Nanobody design against the protein component of bacterial ribonuclease P

The site on the protein component of bacterial ribonuclease P poses a problem of mixed chemistry. Hydrophobic side chains on a β-sheet sit beside a proline-containing C-terminal tail, with basic and acidic residues scattered around both. A binder has to cover the nonpolar surface while accommodating those charges and the polar backbone of the tail. Nothing here is measured: all structures and all effects on binding are computed predictions.

Target sequence: MLSRRYRLKKTDNVGRILKQGKKLESRHLIIRFFKNSQTHHRFGVIVSSKIHAKATDRNRLRRQIYEATRINYERFPSRDYFDIIILGKKSSTRASYSDLETSLISMTPDRQ

Starting nanobody: EVQLVESGGGLVQAGGSLRLSCVASGITLGNSGVAWYRQPPGNERDWVATIGSRRIKYADSVKGRFTVSRDNAKNTLYLQMNSLEPEDTATYYCWDWYYLIWGQGTLVTVSS

Here is the predicted structure of the unmutated complex.
Amino acid sequence: MLSRRYRLKKTDNVGRILKQGKKLESRHLIIRFFKNSQTHHRFGVIVSSKIHAKATDRNRLRRQIYEATRINYERFPSRDYFDIIILGKKSSTRASYSDLETSLISMTPDRQ
Amino acid sequence: EVQLVESGGGLVQAGGSLRLSCVASGITLGNSGVAWYRQPPGNERDWVATIGSRRIKYADSVKGRFTVSRDNAKNTLYLQMNSLEPEDTATYYCWDWYYLIWGQGTLVTVSS
């Protein structure tokens, strides 16, 4: 699992990131992000009750997205670091883990 | 002063080809973190391809039909699109991960 050091707290920067952050989209996921002043990327994952009514389903999807992020952390930019919110789209509710991972990778510069 | 300008879009029949250009000014396109995205009418912006320092990646829907290349002397990114299908109808954008900027887009319409 992605460790707590690499996770955004839900009260920090989230509103600003969602409203003013840069945006990239993929089939199943959206990212909103700003450059941070840390020495590492930090991630938050949002799965709205509008896309999954059951909390257990939302938690499973969040865990899958965090795991895909952990495995693919090194694909994110290495020159600057970002605070990144990953949002599940409606289609993510039927996506396999592999589909979620592909969506995430498509939104990286794929540098090294 | 920093901008990306796409060109080469137009109307083409299914099965046809187009070559899009993305010319950068005020910045130098690097070997990593430059990508093509597209936005079909009434839909969200989707990833097409990324040209990185070591490899080029394509969305599954365009593999074998689209080719990305770069001319560093002209500071230009290209997208060669072959065997075009009506589903390829979209506004095509280039994106630079270093400066976090979009181009203005160029419209491609594929008629059946």

Residues are numbered sequentially along each chain, without an antibody numbering scheme. Each mutant is built on the reference, the best design up to that point, and is compared with it.

In the starting model, the binder's Y37, W95, W97 and W102 gather around target L24, and binder L100 lies against target K22 and F82. From CDR2, R55 and K57 form salt bridges with target D110. In the framework, W47 rests on target S106 and E44 sits close to the like-charged target E25.

Mutant 1. For the binder carrying G33W, predicted association with the target is disfavored relative to the reference. Binder G33, in CDR1, only grazes target P109. Tryptophan offers far more surface for packing, but the mutant has no reliable modelled placement on the target. The indole may be too large for the space beside the tail, and the glycine stays.

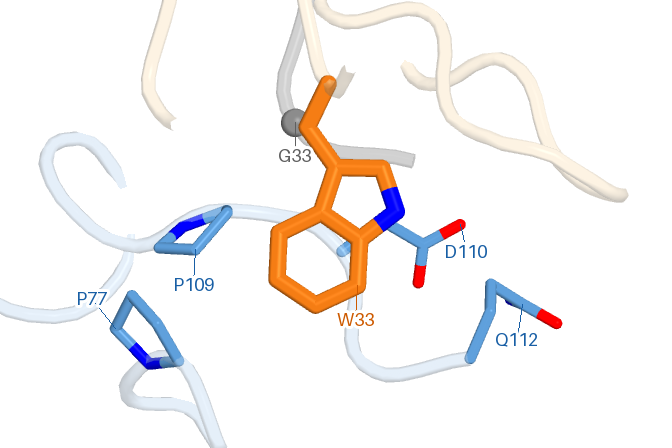
G33W with target P77, P109, D110 and Q112; in all close-ups the old side chain is gray, the new one orange and the target's residues blue. Each close-up shows one of several predicted models, with close polar atoms joined by dashes; the discussion ignores those that don't recur across predictions.

Mutant 2. Grafting L100W onto the reference is predicted to loosen its grip on the target. Binder L100, in CDR3, hydrogen-bonds through its backbone to target K22 and packs against K22 and F82. With tryptophan, the model cannot settle on a binding geometry. A broad, rigid ring plausibly fits this spot less well than leucine and could displace the backbone along with it. The substitution is dropped.

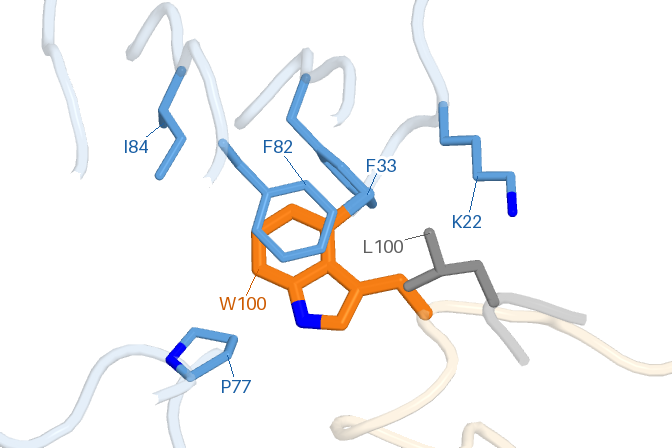
L100W with target K22, F33, P77, F82 and I84.

Mutant 3. With S32G/W97F, binding to the target drops, per model. Binder S32 in CDR1 has no lasting contact, whereas W97 in CDR3 spans target L24, F33, P77, M107, T108 and P109, linking the sheet to the tail. The mutant's position on the target is uncertain. Phenylalanine may be too small to bridge that surface, and glycine may make CDR1 more flexible, but the two effects cannot be separated. Neither substitution is kept.

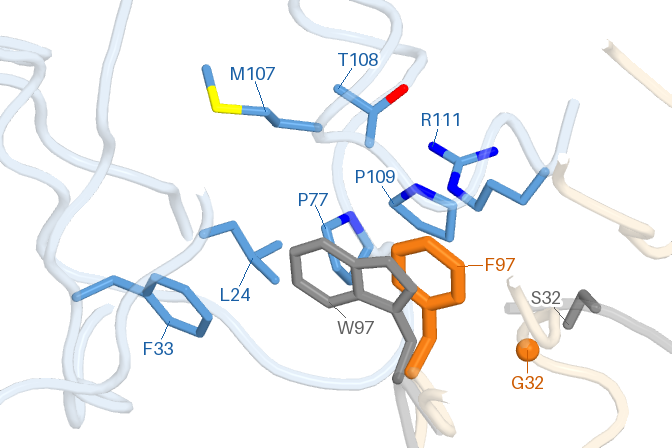
S32G/W97F laid onto the earlier design's pose, with target L24, F33, P77, M107, T108, P109 and R111.

Mutant 4. K57R/L100S is likely a setback for predicted binding. Binder K57 packs against target D110 and forms a salt bridge with it, although it also lies near the positive target R75. Arginine preserves that charge, while serine at 100 removes most of the side chain that meets target K22 and F82. No dependable complex emerges. Lost nonpolar packing is the more natural suspect, though this pair cannot establish it, and the reference stands.

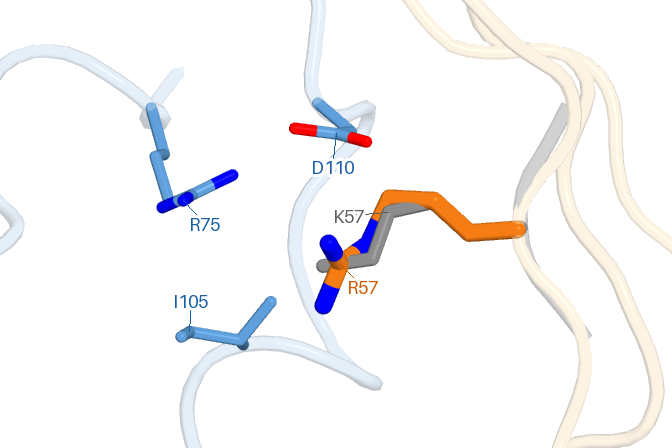
K57R laid onto the earlier design's pose, with target R75, I105 and D110.

Mutant 5. Consider G33E/R55N, which is predicted to hurt binding to the target. Glutamate puts a charge where binder G33 skims the nonpolar ring of target P109. Asparagine removes the charge with which binder R55 pairs with target D110, along with its likely repulsion from target R75. The model gives no trustworthy arrangement of the two proteins, so either substitution could be responsible. The pair is set aside.

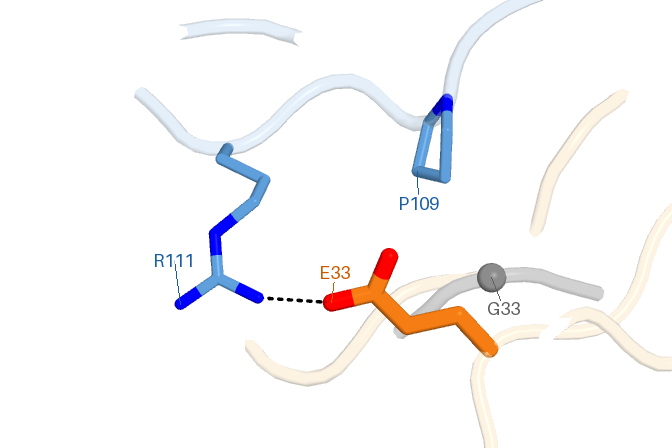
G33E with target P109 and R111.

Mutant 6. For the binder carrying G33P, predicted association is strongly favored over the reference. Where glycine barely reaches target P109, binder P33 packs against it. Proline supplies a compact nonpolar ring and restricts the backbone, so it may both fill a small gap and steady CDR1, which tryptophan and glutamate would not do in the same way. Elsewhere, binder R55 gains packing on target Q112, W97 loses contact with target F33, and Y98 loses its hydrogen bond to target R79. Those losses are evidently affordable, and this mutant becomes the reference.

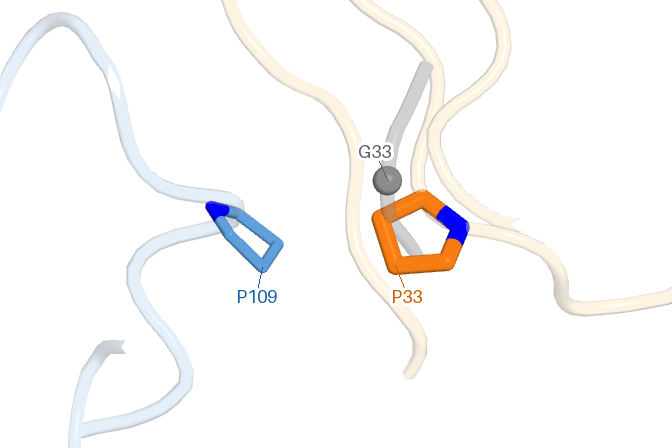
G33P with target P109.

Mutant 7. Introducing W95Y greatly loosens the modelled grip on the target. Binder W95, at the base of CDR3, lies on target L24 and F33 in the sheet. Tyrosine remains aromatic but has a smaller ring and a polar hydroxyl, and the mutant fails to dock convincingly. The patch appears to need the size and shape of the indole, so W95 is retained.

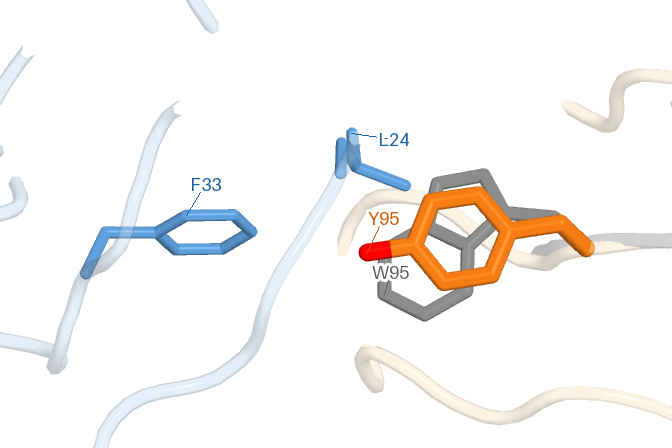
W95Y laid onto the earlier design's pose, with target L24 and F33.

Mutant 8. With L29I/K57R, binding holds roughly steady, per model. Neither leucine nor isoleucine at binder position 29 in CDR1 makes a persistent contact. R57 reproduces what K57 does, packing on target D110 and forming the salt bridge while remaining near target R75. Binder R55 loses its contact with target Q112. Arginine thus looks tolerable at 57, which points toward L100S as the problem in mutant 4, although the background differs. The reference is unchanged.

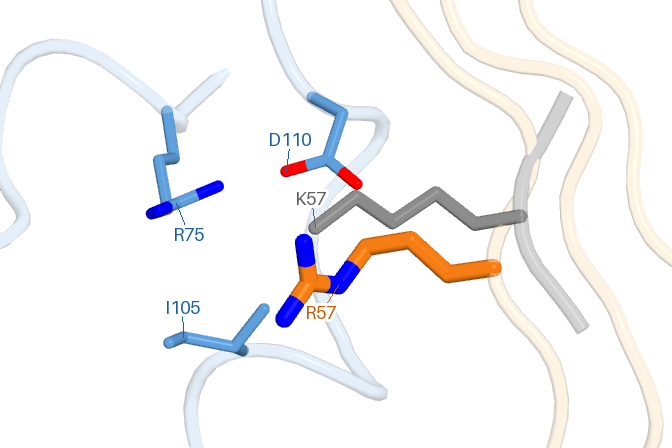
K57R with target R75, I105 and D110.

Mutant 9. W95R is likely a major setback for predicted binding. It replaces the ring covering target L24 and F33 with a flexible, charged side chain, and no credible bound structure results. Burying a guanidinium group against leucine and phenylalanine would be costly. Together with the tyrosine result, this suggests that a broad nonpolar face is what matters here, and the tryptophan stays.

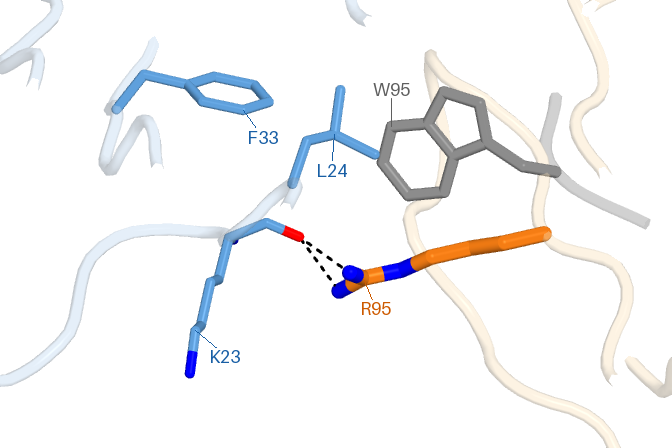
W95R with target K23, L24 and F33.

Mutant 10. Next comes L100V, which is predicted to hurt binding badly. In the current reference, binder L100 packs against target K22, F33 and F82 and keeps its backbone hydrogen bond to K22. Valine is also hydrophobic, but it is shorter and branches next to the backbone, and the model loses any clear binding mode. Since the larger tryptophan also fares worse, the position seems to select for shape as well as hydrophobicity. Leucine is kept.

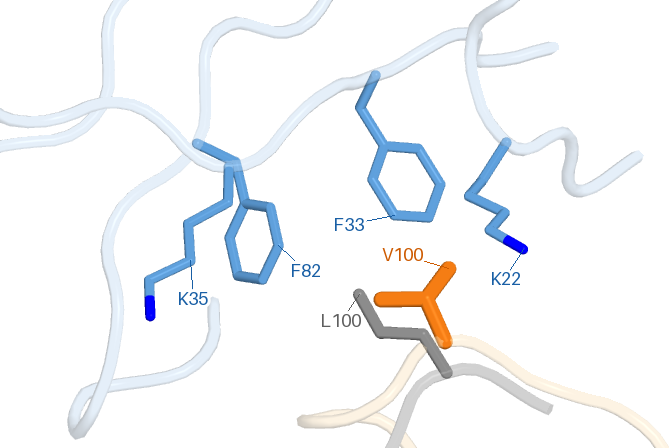
L100V with target K22, F33, K35 and F82.

Mutant 11. For the binder carrying Y98N/L100M, predicted association is strongly disfavored relative to the reference. Binder Y98 in CDR3 lays its ring against target R79, a contact that a small amide would struggle to replace. Methionine is close to leucine in size but unbranched and more flexible, and may fit target K22, F33 and F82 less snugly. The complex is poorly defined, and the loss cannot be assigned to one substitution. Both are discarded.

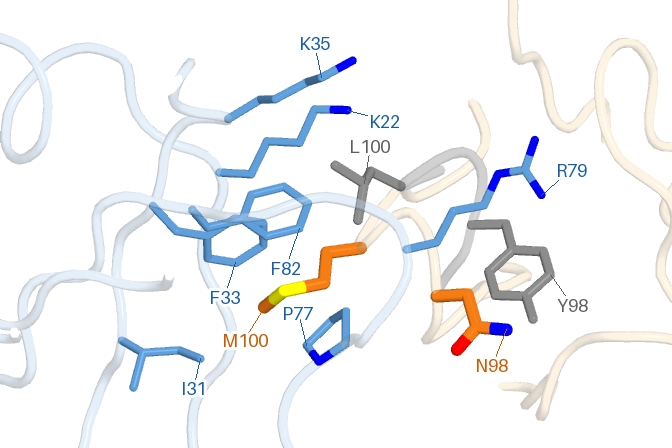
Y98N/L100M with target K22, I31, F33, K35, P77, R79 and F82.

Mutant 12. Grafting T50F onto the reference sharply weakens its predicted hold on the target. Binder T50 in CDR2 only brushes target P109, while F50 packs against both P109 and D110. The added contact does not explain the decline. The ring might crowd the tail or shield the D110 carboxylate from water, but that is conjecture. Threonine remains.

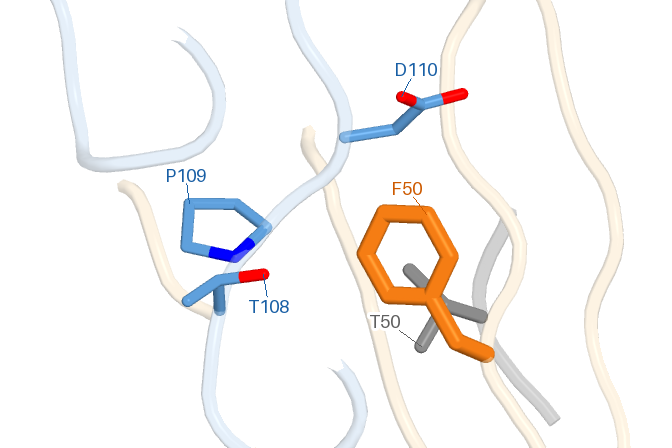
T50F with target T108, P109 and D110.

Mutant 13. With R55N/K57R, binding to the target rises, per model. In the reference, binder R55 just packs on target Q112, whereas N55 hydrogen-bonds to target D110. At 57, the packing and salt bridge with D110 are lost, and the arginine remains near target R75. The contacts alone do not clearly account for a gain, though removing a positive charge near a basic target may help. K57R belongs to a neutral pair in mutant 8, which hints at a role for N55, but neither substitution is tested alone. Both enter the reference.

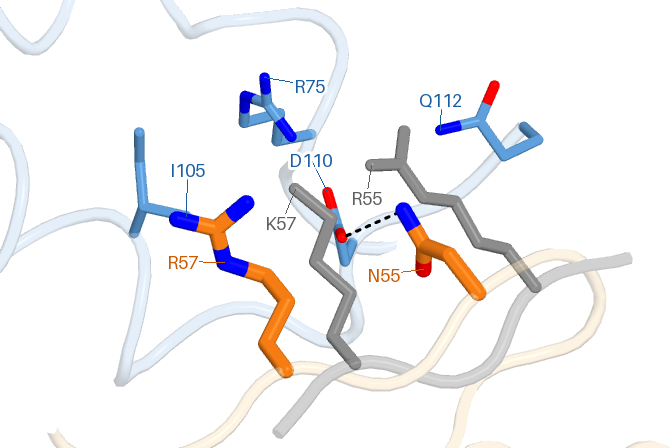
R55N/K57R with target R75, I105, D110 and Q112.

Mutant 14. L100R is likely a severe setback for predicted binding. Binder L100 now packs on target F82 and still hydrogen-bonds through its backbone to target K22. Arginine brings a long, positive side chain to an aromatic surface beside a lysine, and the mutant finds no stable placement in the model. Charge may compound the shape mismatch inferred for the other replacements. Leucine stays.

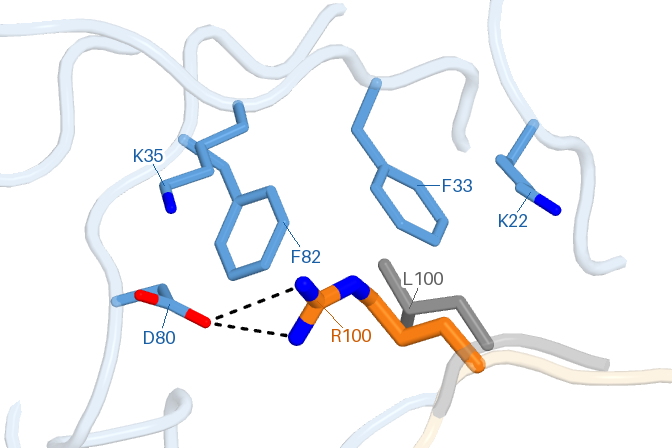
L100R with target K22, F33, K35, D80 and F82.

Mutant 15. Consider P33I/R54G, which is predicted to hurt binding considerably. Binder I33 packs on target P109 just as proline does, and glycine at 54 in CDR2 gives up only a marginal touch on target Q112. Such small contact changes do not explain so large a loss. Both substitutions free the backbone, so more mobile loops are a possible cause, but their contributions are unresolved. Neither is carried forward.

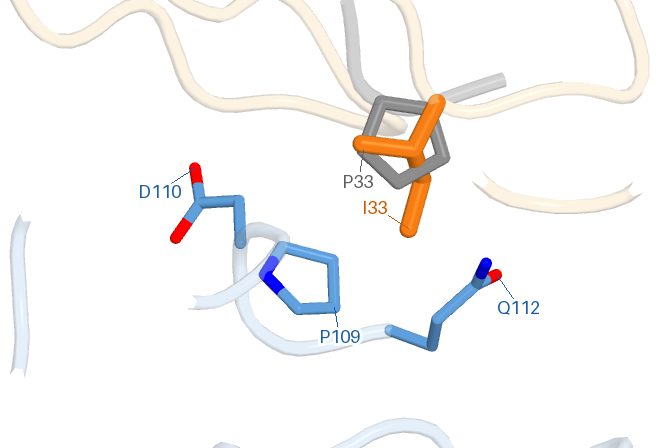
P33I with target P109, D110 and Q112.

Mutant 16. For the binder carrying G52N, predicted association is favored over the reference. Binder G52 in CDR2 has no consistent contact, while N52 hydrogen-bonds to the backbone of target P109 and R111 and packs on target Q112. Binder R54 also gains a hydrogen bond to the Q112 backbone. A short amide can both donate and accept hydrogen bonds, which plausibly suits the exposed peptide groups of the tail. The substitution is adopted.

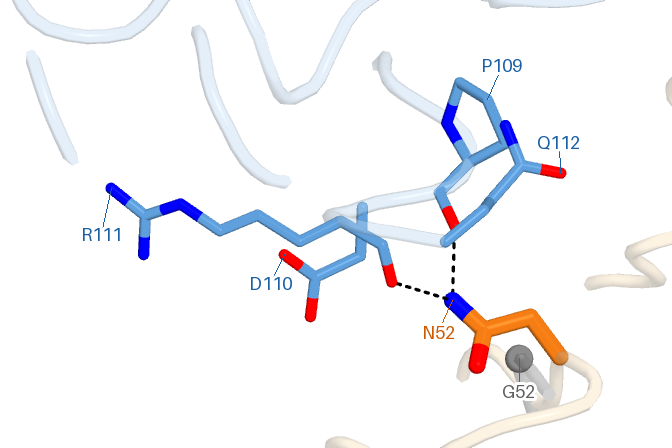
G52N with target P109, D110, R111 and Q112.

The best design overall is mutant 16, which carries G33P/G52N/R55N/K57R relative to the start. It is predicted to bind far better than the starting nanobody, and its interface is modelled with confidence.

Final nanobody: EVQLVESGGGLVQAGGSLRLSCVASGITLGNSPVAWYRQPPGNERDWVATINSRNIRYADSVKGRFTVSRDNAKNTLYLQMNSLEPEDTATYYCWDWYYLIWGQGTLVTVSS

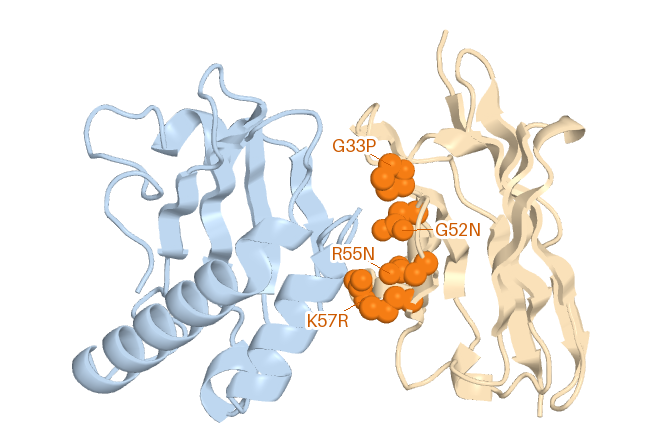
The whole final complex, with the target pale blue, the binder pale orange and the side chains that differ from the start as orange spheres.

The predictions favor a binder that covers the target's sheet with closely fitting hydrophobic side chains. That means tryptophan at binder position 95 for target L24 and F33, and leucine at 100 for target F33 and F82, with its backbone bonded to target K22. Binder W97 bridges sheet and tail, and Y98 rests on target R79, although both are changed only in pairs. Framework Y37 and W102 also meet target L24 but are untested.

Along the tail, the predictions favor compact side chains: proline at binder position 33 and threonine at 50 against target P109, and asparagine at 52 for the exposed backbone. N55 and R57 are favored as a pair. In the final model R57 forms a salt bridge with target D110 and hydrogen-bonds to the backbone of target I105, while N55 has no steady contact, so its hydrogen bond should not be relied on. The changes to avoid, on these predictions, are large aromatic rings at binder positions 33 and 50, positive charge at 95 or 100, and even conservative-looking replacements of W95 or L100.